# Mutating a nanobody against threonylcarbamoyl-AMP synthase

The target is threonylcarbamoyl-AMP synthase from Gammaproteobacteria, an enzyme involved in tRNA modification. Its binding site combines loops, strands and short stretches of helix, with charged, polar and hydrophobic side chains.

Target sequence: MDKQLIQQAADTLKQGGVIAYPTEAVWGLGCDPHNTKAMEQLLSLKSRDPAKGVILIAASYEQVLPYMDSSFMEGLSHEKKLQLTHTWPGPNTWLVPPSDKVQALIKGQHPLVAMRVTAHPLVRALCEAFGGPIVSTSANPAGEAPALSEEDIHTYFDDRLDFVLSGELGGLGQPSTIRNLLTGETLRP

The binder is a 118-residue nanobody, and the starting design is the first running best. Numbering is sequential along each chain, with no antibody scheme.

Starting binder: QVQLQESGGGLVQAGGSLRLSCAGSGRFSDDYFIAWFRQAPGKEREFVSSIYWGNGVTVYRDSVKGRFTIARDNAANAVYLQMNSLKPEDTAVYYCAATLPPDDYDYWGQGTQVTVSS

This is the structural model for those sequences.
Amino acid sequence: MDKQLIQQAADTLKQGGVIAYPTEAVWGLGCDPHNTKAMEQLLSLKSRDPAKGVILIAASYEQVLPYMDSSFMEGLSHEKKLQLTHTWPGPNTWLVPPSDKVQALIKGQHPLVAMRVTAHPLVRALCEAFGGPIVSTSANPAGEAPALSEEDIHTYFDDRLDFVLSGELGGLGQPSTIRNLLTGETLRP
Amino acid sequence: QVQLQESGGGLVQAGGSLRLSCAGSGRFSDDYFIAWFRQAPGKEREFVSSIYWGNGVTVYRDSVKGRFTIARDNAANAVYLQMNSLKPEDTAVYYCAATLPPDDYDYWGQGTQVTVSS
């Protein structure tokens, strides 16, 4: 891992830039989850429905915990909390009741926010250098397949990104699971 | 897998109205988003409107607000787009799309042509 490139990517995020980076299965676009202008720029690059929201991806449970509704988490059974924490770090995305720290564009019109604590070494290092969770959504315009390579990133976005963090996908051949922490339902196994 | 079928497109004069329908082959769970996108020749596909199946909350692109209305019919497992005060610039193939958060729209219909003549 190139620590200098990771720090450049993190600095770009802190300055409100939009970056591309590899994740477990596909390339993602990311930005600072607290920067509304950066979120708007990211959504514009995708022509994305703003109602859908995006993912908060992080290096640790501690990074995402402040974004979870504290009353809900305090009332959560020990068993359900273990279901959450035993899947992380890993390719498991959870829909979680949000705290006040989640800006509207992150969750969109869905009542829950999507979160993942990744096992991908590059993304973990990026989130650690940034100092918190970052936005993650697939790197593609509307109607196109997600980018699977840095070449795809340049084909889709040309020079419109503020930084491209080179690296390898995490080797996952399929999308992450999606589970709803509030209802207990698995939406995508 | 959800399959989507659009209908209701056609030729209409400017100022006229059309109603598009999108029927789902499988029952939408409450977490689904269903949307209309459109694509004019030589242009990129663009978002028009969406509805969150769970509570019926809707979103519209600015250029169609006040003219287009998206609505759901739970019993028919369908979504409608009522298009009023149509303009020539609304001419496009209209696509119905569906997804679960946090995914991009994964399920797409084949599209229905809307042509607005002056």
């Amino acid at each position: 891992m190139d620590k200098q490139l990771i720090q450049q990517a993190a600095d770009t995020l802190k300055q409100g830039g939009v970056i591309a980076y590899p994740t477990e299965a596909v390339w993602g676009l990311g930005c600072d989850p607290h920067n509304t202008k950066a979120m708007e720029q990211l959504l514009s690059l995708k022509s994305r429905d703003p109602a859908k929201g995006v993912i908060l991806i992080a290096a640790s449970y501690e990074q995402v915990l402040p974004y979870m509704d504290s009353s809900f988490m305090e009332g959560l059974s020990h068993e359900k909390k273990l279901q959450l924490t035993h899947t992380w770090p890993g390719p498991n995305t959870w829909l979680v009741p949000p705290s006040d720290k989640v800006q509207a564009l992150i969750k969109g019109q869905h009542p829950l926010v999507a979160m993942r604590v990744t096992a991908h070494p590059l993304v973990r290092a990026l989130c650690e250098a940034f100092g918190g969770p970052i936005v993650s959504t697939s790197a593609n315009p509307a109607g196109e397949a997600p980018a699977l390579s840095e070449e795809d990133i340049h084909t889709y976005f040309d020079d419109r990104l503020d930084f491209v963090l080179s690296g390898e996908l995490g080797g996952l051949g399929q999308p992450s699971t999606i589970r709803n922490l509030l209802t207990g339902e698995t939406l995508r196994p | 897998q959800v399959q989507l079928q659009e209908s209701g497109g056609g030729l209409v004069q400017a100022g006229g109205s059309l109603r598009l329908s999108c029927a789902g082959s499988g029952r939408f769970s409450d977490d689904y988003f269903i949307a209309w996108f459109r694509q004019a020749p030589g242009k990129e596909r663009e978002f028009v409107s969406s509805i969150y199946w769970g509570n019926g909350v809707t979103v519209y692109r600015d250029s169609v607000k006040g003219r287009f209305t998206i609505a759901r019919d739970n019993a028919a497992n369908a979504v409608y787009l009522q298009m009023n005060s149509l303009k020539p610039e609304d001419t496009a193939v209209y696509y119905c799309a569906a997804t679960l958060p946090p995914d991009d729209y994964d399920y797409w219909g084949q599209g229905t042509q809307v042509t607005v003549s002056s």

All structures and outcomes here are computed, and none has been measured experimentally.

## Round 1: F33Y

Q: Is F33Y predicted to bind better than, worse than or the same as the running best?

A: Worse. The binder's F33, in CDR1, rests against target A51, K52, Q109 and H110. Tyrosine adds a hydroxyl that may be hard to accommodate there, but the variant has no reliable pose to confirm this. F33 stays.

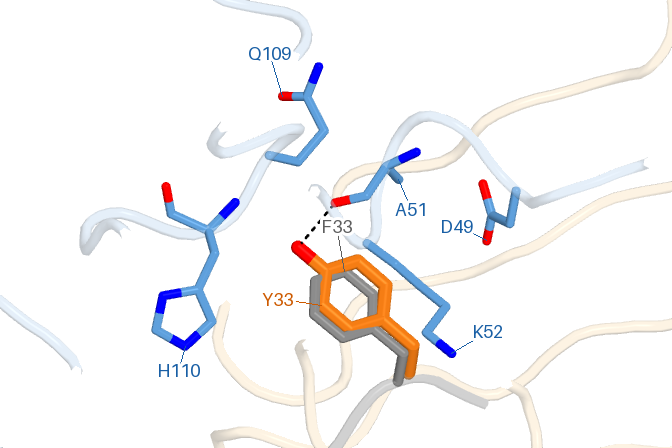
F33Y beside target A51, K52, Q109 and H110, with the old side chain gray, the new one orange and target residues blue. In every panel, a dashed line is a polar contact in that particular model; the discussion ignores those that don't recur across predictions.

## Round 2: Y52W/D104E

Q: Is Y52W/D104E a predicted improvement or regression?

A: A regression, so it is dropped. In CDR2, Y52 hydrogen-bonds to target H110 and touches P111. In CDR3, D104 forms salt bridges with target K46, R48 and K52 and hydrogen bonds with S138 and N140. Both replacements are larger and could crowd these partners, though the variant's placement is uncertain.

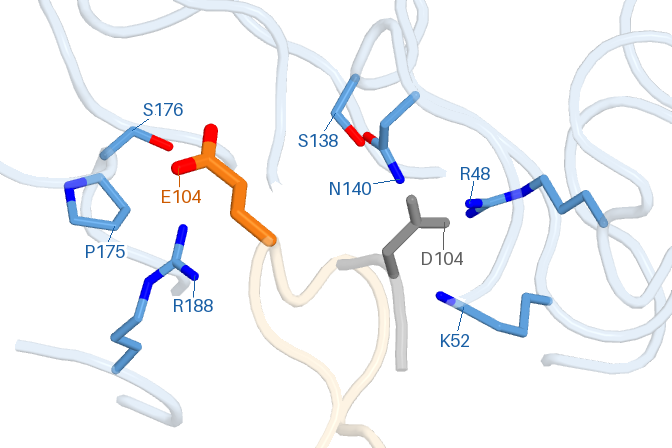
D104E laid onto the earlier design's pose, near target R48, K52, S138 and N140.

## Round 3: F33W/D104E

Q: Gain, loss or no change in predicted binding from F33W/D104E?

A: Loss, with no dependable pose, and neither mutation is kept. Tryptophan enlarges the binder's ring at 33, while glutamate extends the charge at 104 by one carbon. D104E features in both weaker pairs, suggesting that reach matters, but its partners could be responsible.

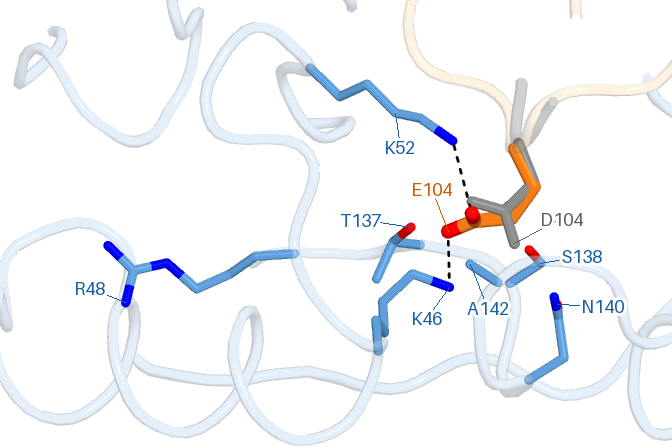
D104E among target K46, R48, K52, S138 and N140.

## Round 4: A35N/P102I

Q: Would A35N/P102I be expected to hurt the binder's grip?

A: Yes, severely, so it is discarded. A35 in CDR1 has no steady target contact. P102 in CDR3 nestles against target I55, T93 and A114, and its backbone hydrogen-bonds to R48. Isoleucine is also hydrophobic but lacks proline's backbone constraint. That may matter, although no trustworthy pose emerges and N35 could disturb the nanobody itself.

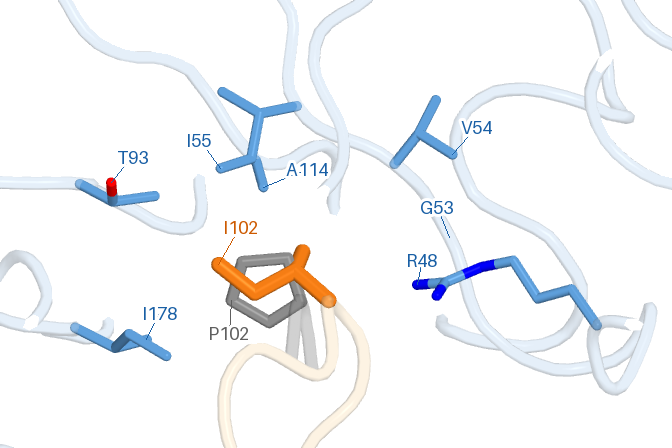
P102I near target R48, I55, T93 and A114.

## Round 5: D31Y/V59W

Q: Is predicted binding lower or higher after D31Y/V59W?

A: Much lower, and the pair is set aside. D31 in CDR1 hydrogen-bonds to target H110 and touches L187, but lies near the like-charged E185. V59 in CDR2 only grazes target D49, A51 and Q109. Two bulky rings may cost more than relieving the repulsion gains, though the variant cannot be placed reliably.

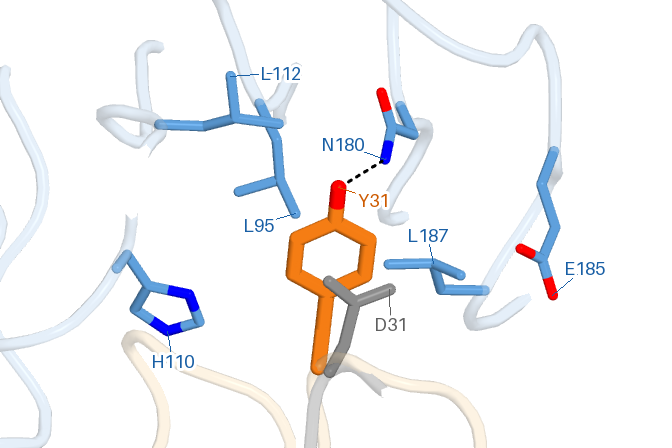
D31Y near target H110, E185 and L187.

## Round 6: L100P

Q: Does L100P retain, exceed or fall short of the running best's predicted binding?

A: It exceeds it and becomes the running best. Leucine and proline at this CDR3 position both lie against target L187. Elsewhere, binder S29 gains a hydrogen bond to target E185 and binder D106 a salt bridge to target R188, while binder D104 loses its bridge to target K52. Proline plausibly helps by setting the loop's shape.

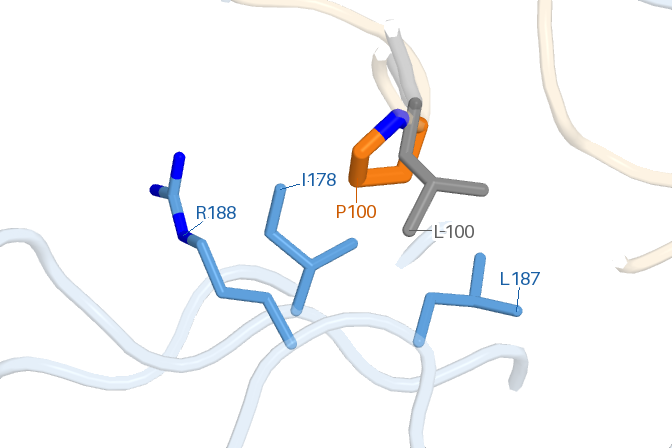
L100P beside target I178, L187 and R188.

## Round 7: D31Y/F33T

Q: Is D31Y/F33T predicted to be better, worse or the same?

A: Far worse, with no settled pose, so it is dropped. Binder D31 now hydrogen-bonds to target H110 and N180, and tyrosine is unlikely to preserve that geometry. Threonine is probably too small to cover the patch beneath binder F33. Either change could explain the result.

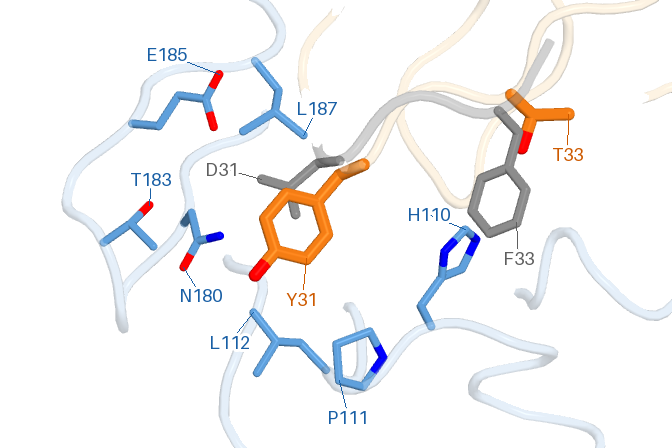
D31Y/F33T near target H110, P111, N180 and E185.

## Round 8: S50P/D104Y

Q: Is S50P/D104Y an improvement or a regression in modelled binding?

A: A large regression, and neither mutation stays. Proline removes the CDR2 hydroxyl with which S50 can bond to target D49, and may distort the strand. Tyrosine removes the charge that binder D104 offers target K46 and puts a ring near S138 and N140. Without a credible pose, both explanations remain tentative.

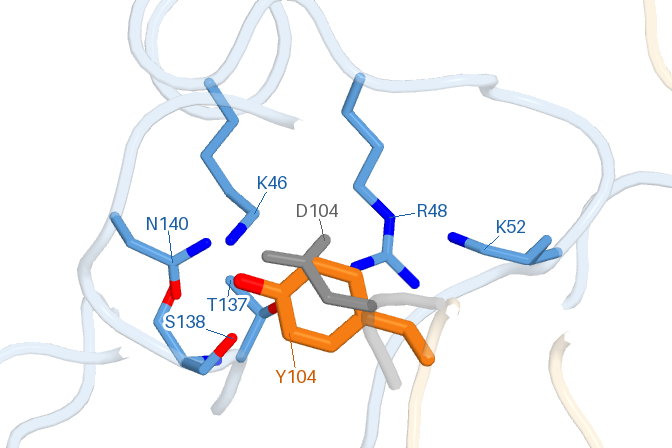
D104Y laid onto the earlier design's pose, near target K46, S138 and N140.

## Round 9: D31R/Y32N

Q: Predicted gain, loss or no change from D31R/Y32N?

A: A heavy loss, so the running best stands. Arginine at binder position 31 might pair with target E185, but it gives up the aspartate that bonds to H110 and N180. Asparagine probably cannot reach the target L187 backbone as Y32 in CDR1 does. The variant's orientation is unresolved.

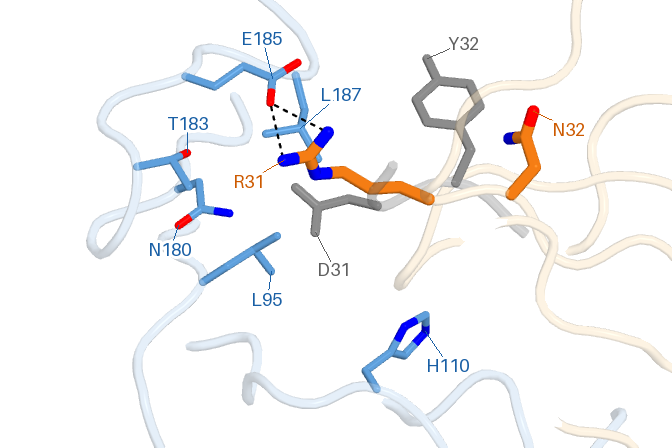
D31R/Y32N near target H110, N180, E185 and L187.

## Round 10: Y52I/T99D

Q: Would Y52I/T99D weaken the predicted grip?

A: No, it would improve it, and both mutations carry forward. Binder Y52 lies against target H110 and P111, whereas I52 meets Q109, which binder F33 stops touching. In CDR3, T99 rests on target K52, while D99 only brushes it but supplies a complementary charge. Binder P100 gains a backbone hydrogen bond to that lysine, and framework F47 reaches target P50. Neither mutation can be credited alone.

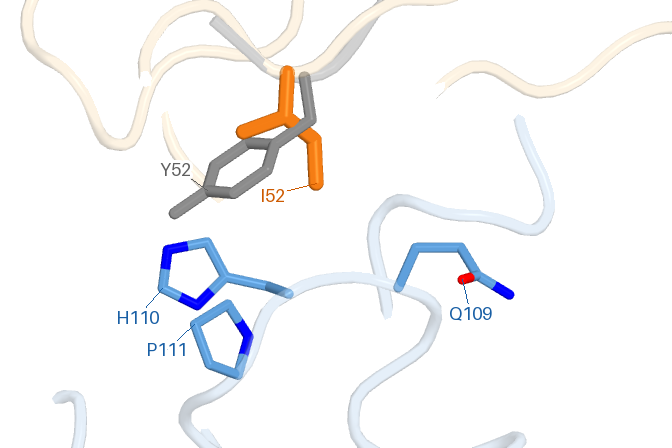
Y52I beside target Q109, H110 and P111.

## Round 11: P101Q/D106K

Q: Is modelled binding lower or higher after P101Q/D106K?

A: Higher, making this the running best. In CDR3, P101 contacts target L95 and H110. Q101 instead lies against target I178 and R188, hydrogen-bonds to R188, and bonds through its backbone to K52. Binder K106 gives up D106's salt bridge to target R188 and finds no steady partner.

The binder's framework E44 gains a salt bridge to target R160, its R45 meets target A142, and its F33 regains target Q109. Binder S29 and D31 lose their hydrogen bonds. The interface seems to shift, with the credit undivided between the mutations.

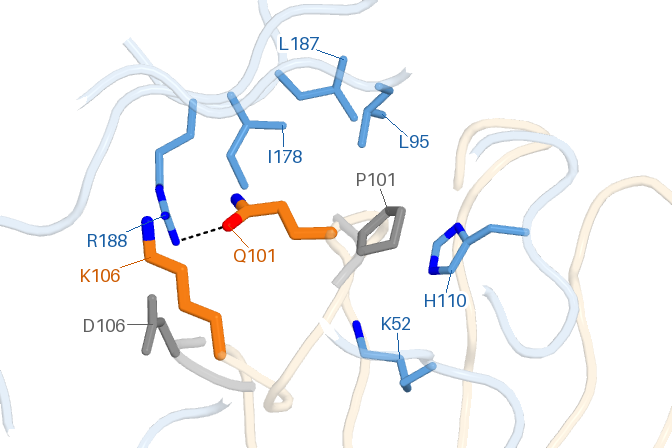
P101Q/D106K near target K52, H110, I178 and R188.

## Round 12: V59N/D104G

Q: Does V59N/D104G match, exceed or fall short of the running best in predicted binding?

A: It falls far short and is dropped. Binder V59 now sits against target P50, a nonpolar contact likely to suit asparagine less. Glycine removes the side chain linking binder D104 to target K46, R48, S138 and N140. No convincing pose shows which matters more.

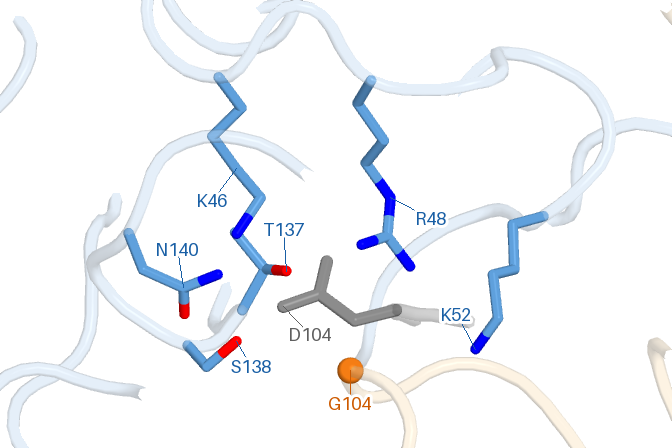
D104G among target K46, R48, S138 and N140.

## Round 13: P102D/D104S

Q: Is predicted binding better, worse or the same with P102D/D104S?

A: Much worse, with an uncertain pose, so neither is kept. Binder P102 now fits against target L95, H110, A114 and I178, a mostly hydrophobic setting where charge is probably costly. Serine at 104 can hydrogen-bond but cannot form salt bridges. Moving the acid two positions apparently does not replace it.

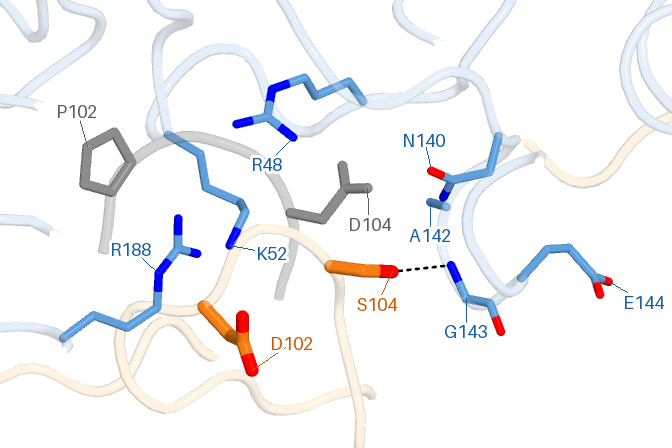
P102D/D104S near target R48, K52, N140 and R188.

## Round 14: G54S/V57I

Q: Is G54S/V57I a predicted improvement or regression?

A: Neither; it performs about on par, and the running best stays. In CDR2, position 54 makes no steady target contact as glycine or serine, and valine and isoleucine at 57 both touch target Q109. This edge appears to tolerate small additions.

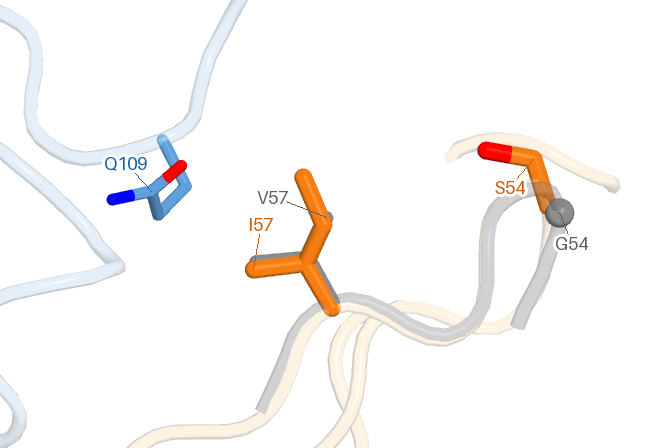
G54S/V57I with target Q109.

## Round 15: Q101F

Q: Gain, loss or no change in computed binding from Q101F?

A: Loss, so Q101 stays. Phenylalanine trades glutamine's hydrogen bonds to target K52 and R188 for contact with G53, L95, K107, H110, V113 and A114. Binder D31 recovers its hydrogen bonds, but binder E44 loses target P141 and R160, and binder F33 loses target Q109. The added packing seemingly cannot repay these losses.

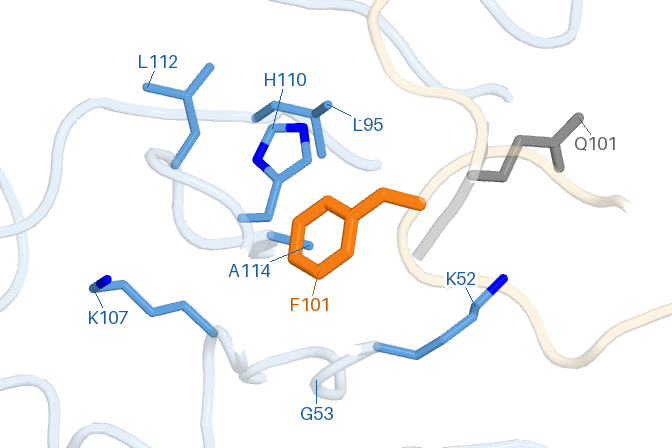
Q101F near target K52, G53, L95, H110 and A114.

## Round 16: P102G/D103E

Q: Would P102G/D103E hurt predicted binding?

A: Yes, greatly, and it is discarded. Binder G102 makes a backbone hydrogen bond to target K52 but loses proline's hydrophobic contacts. D103 in CDR3 forms a salt bridge with target R48, a hydrogen bond with T137, and backbone bonds with R48, K52 and G53. E103 keeps only the backbone bond to R48 and turns to target S138. A looser loop and a misplaced charge may both contribute.

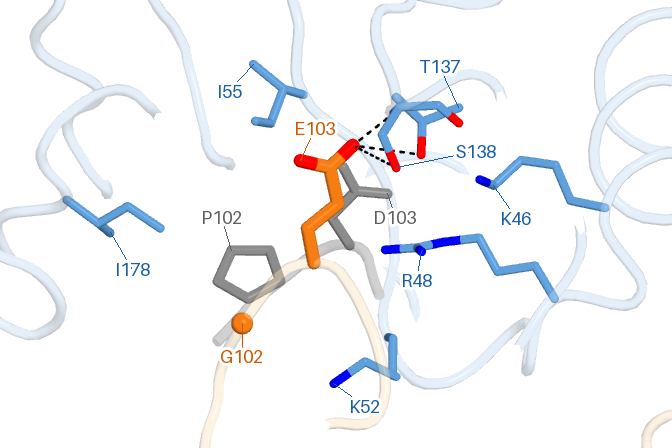
P102G/D103E near target R48, K52, T137, S138 and I178.

## Round 17: F33Y/P100I

Q: Is expected binding lower or higher after F33Y/P100I?

A: Far lower, so neither carries forward. Binder Y33 hydrogen-bonds to the target A51 backbone but loses phenylalanine's contacts with Q109 and H110. Binder I100 presses on target L187 and makes a backbone bond to K52, both of which P100 now only skims. Framework F47 loses contacts with target S47 and R48. The result fits rounds 1 and 6, where phenylalanine and proline were each favored.

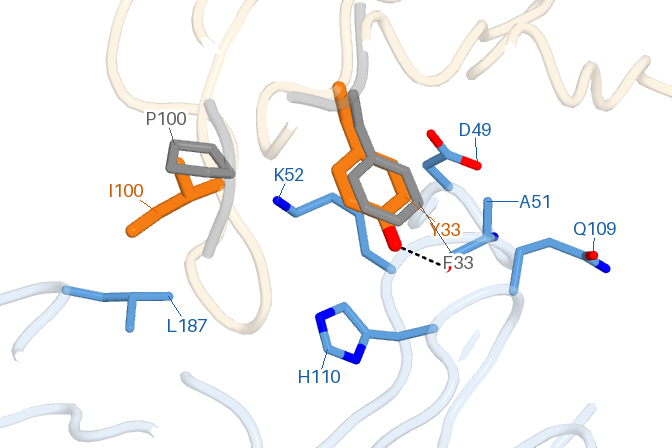
F33Y/P100I near target A51, K52, Q109, H110 and L187.

## Round 18: D103N

Q: Does D103N retain, exceed or fall short of the running best's modelled binding?

A: It falls far short, without a reliable pose, and D103 stays. Asparagine nearly matches aspartate in shape but cannot form the salt bridge to target R48. As the only mutation, it suggests that the charge helps anchor this part of CDR3.

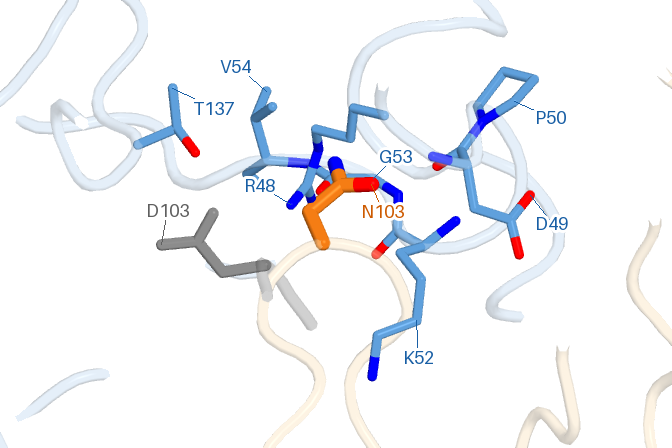
D103N laid onto the earlier design's pose, near target R48, K52, G53 and T137.

## The final design

The overall best comes from round 11 and carries Y52I/T99D/L100P/P101Q/D106K. It is predicted to bind far better than the start, with moderate confidence in its interface.

Final binder: QVQLQESGGGLVQAGGSLRLSCAGSGRFSDDYFIAWFRQAPGKEREFVSSIIWGNGVTVYRDSVKGRFTIARDNAANAVYLQMNSLKPEDTAVYYCAADPQPDDYKYWGQGTQVTVSS

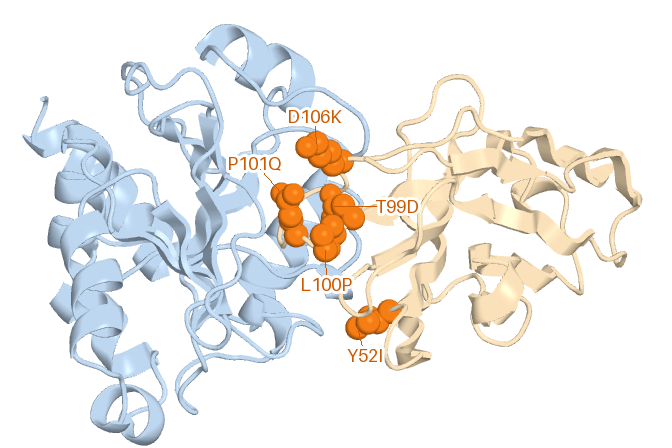
The final complex, with the target pale blue, the binder pale orange and side chains that differ from the start as orange spheres.

## What this target wants

The predictions favor an acidic CDR3 facing the target's basic residues. Binder D103 pairs with target R48, binder D104 with target K46 and R48, and binder D99 with target K52 in the final model. They also favor proline at 100, apparently for loop shape, proline at 102 against a hydrophobic patch, and glutamine at 101 to bond with target R188. Binder F33 supplies a nonpolar ring over target A51, K52, Q109 and H110, while CDR2 and the framework add surrounding contacts.

The models argue against neutralizing D103 or placing aromatic bulk at 101 or a hydroxyl on the ring at 33. Every replacement of D31, P102 or D104 also fares worse, though always alongside another mutation. New contacts alone do not ensure better predicted binding, especially when they displace the polar bonds of CDR3.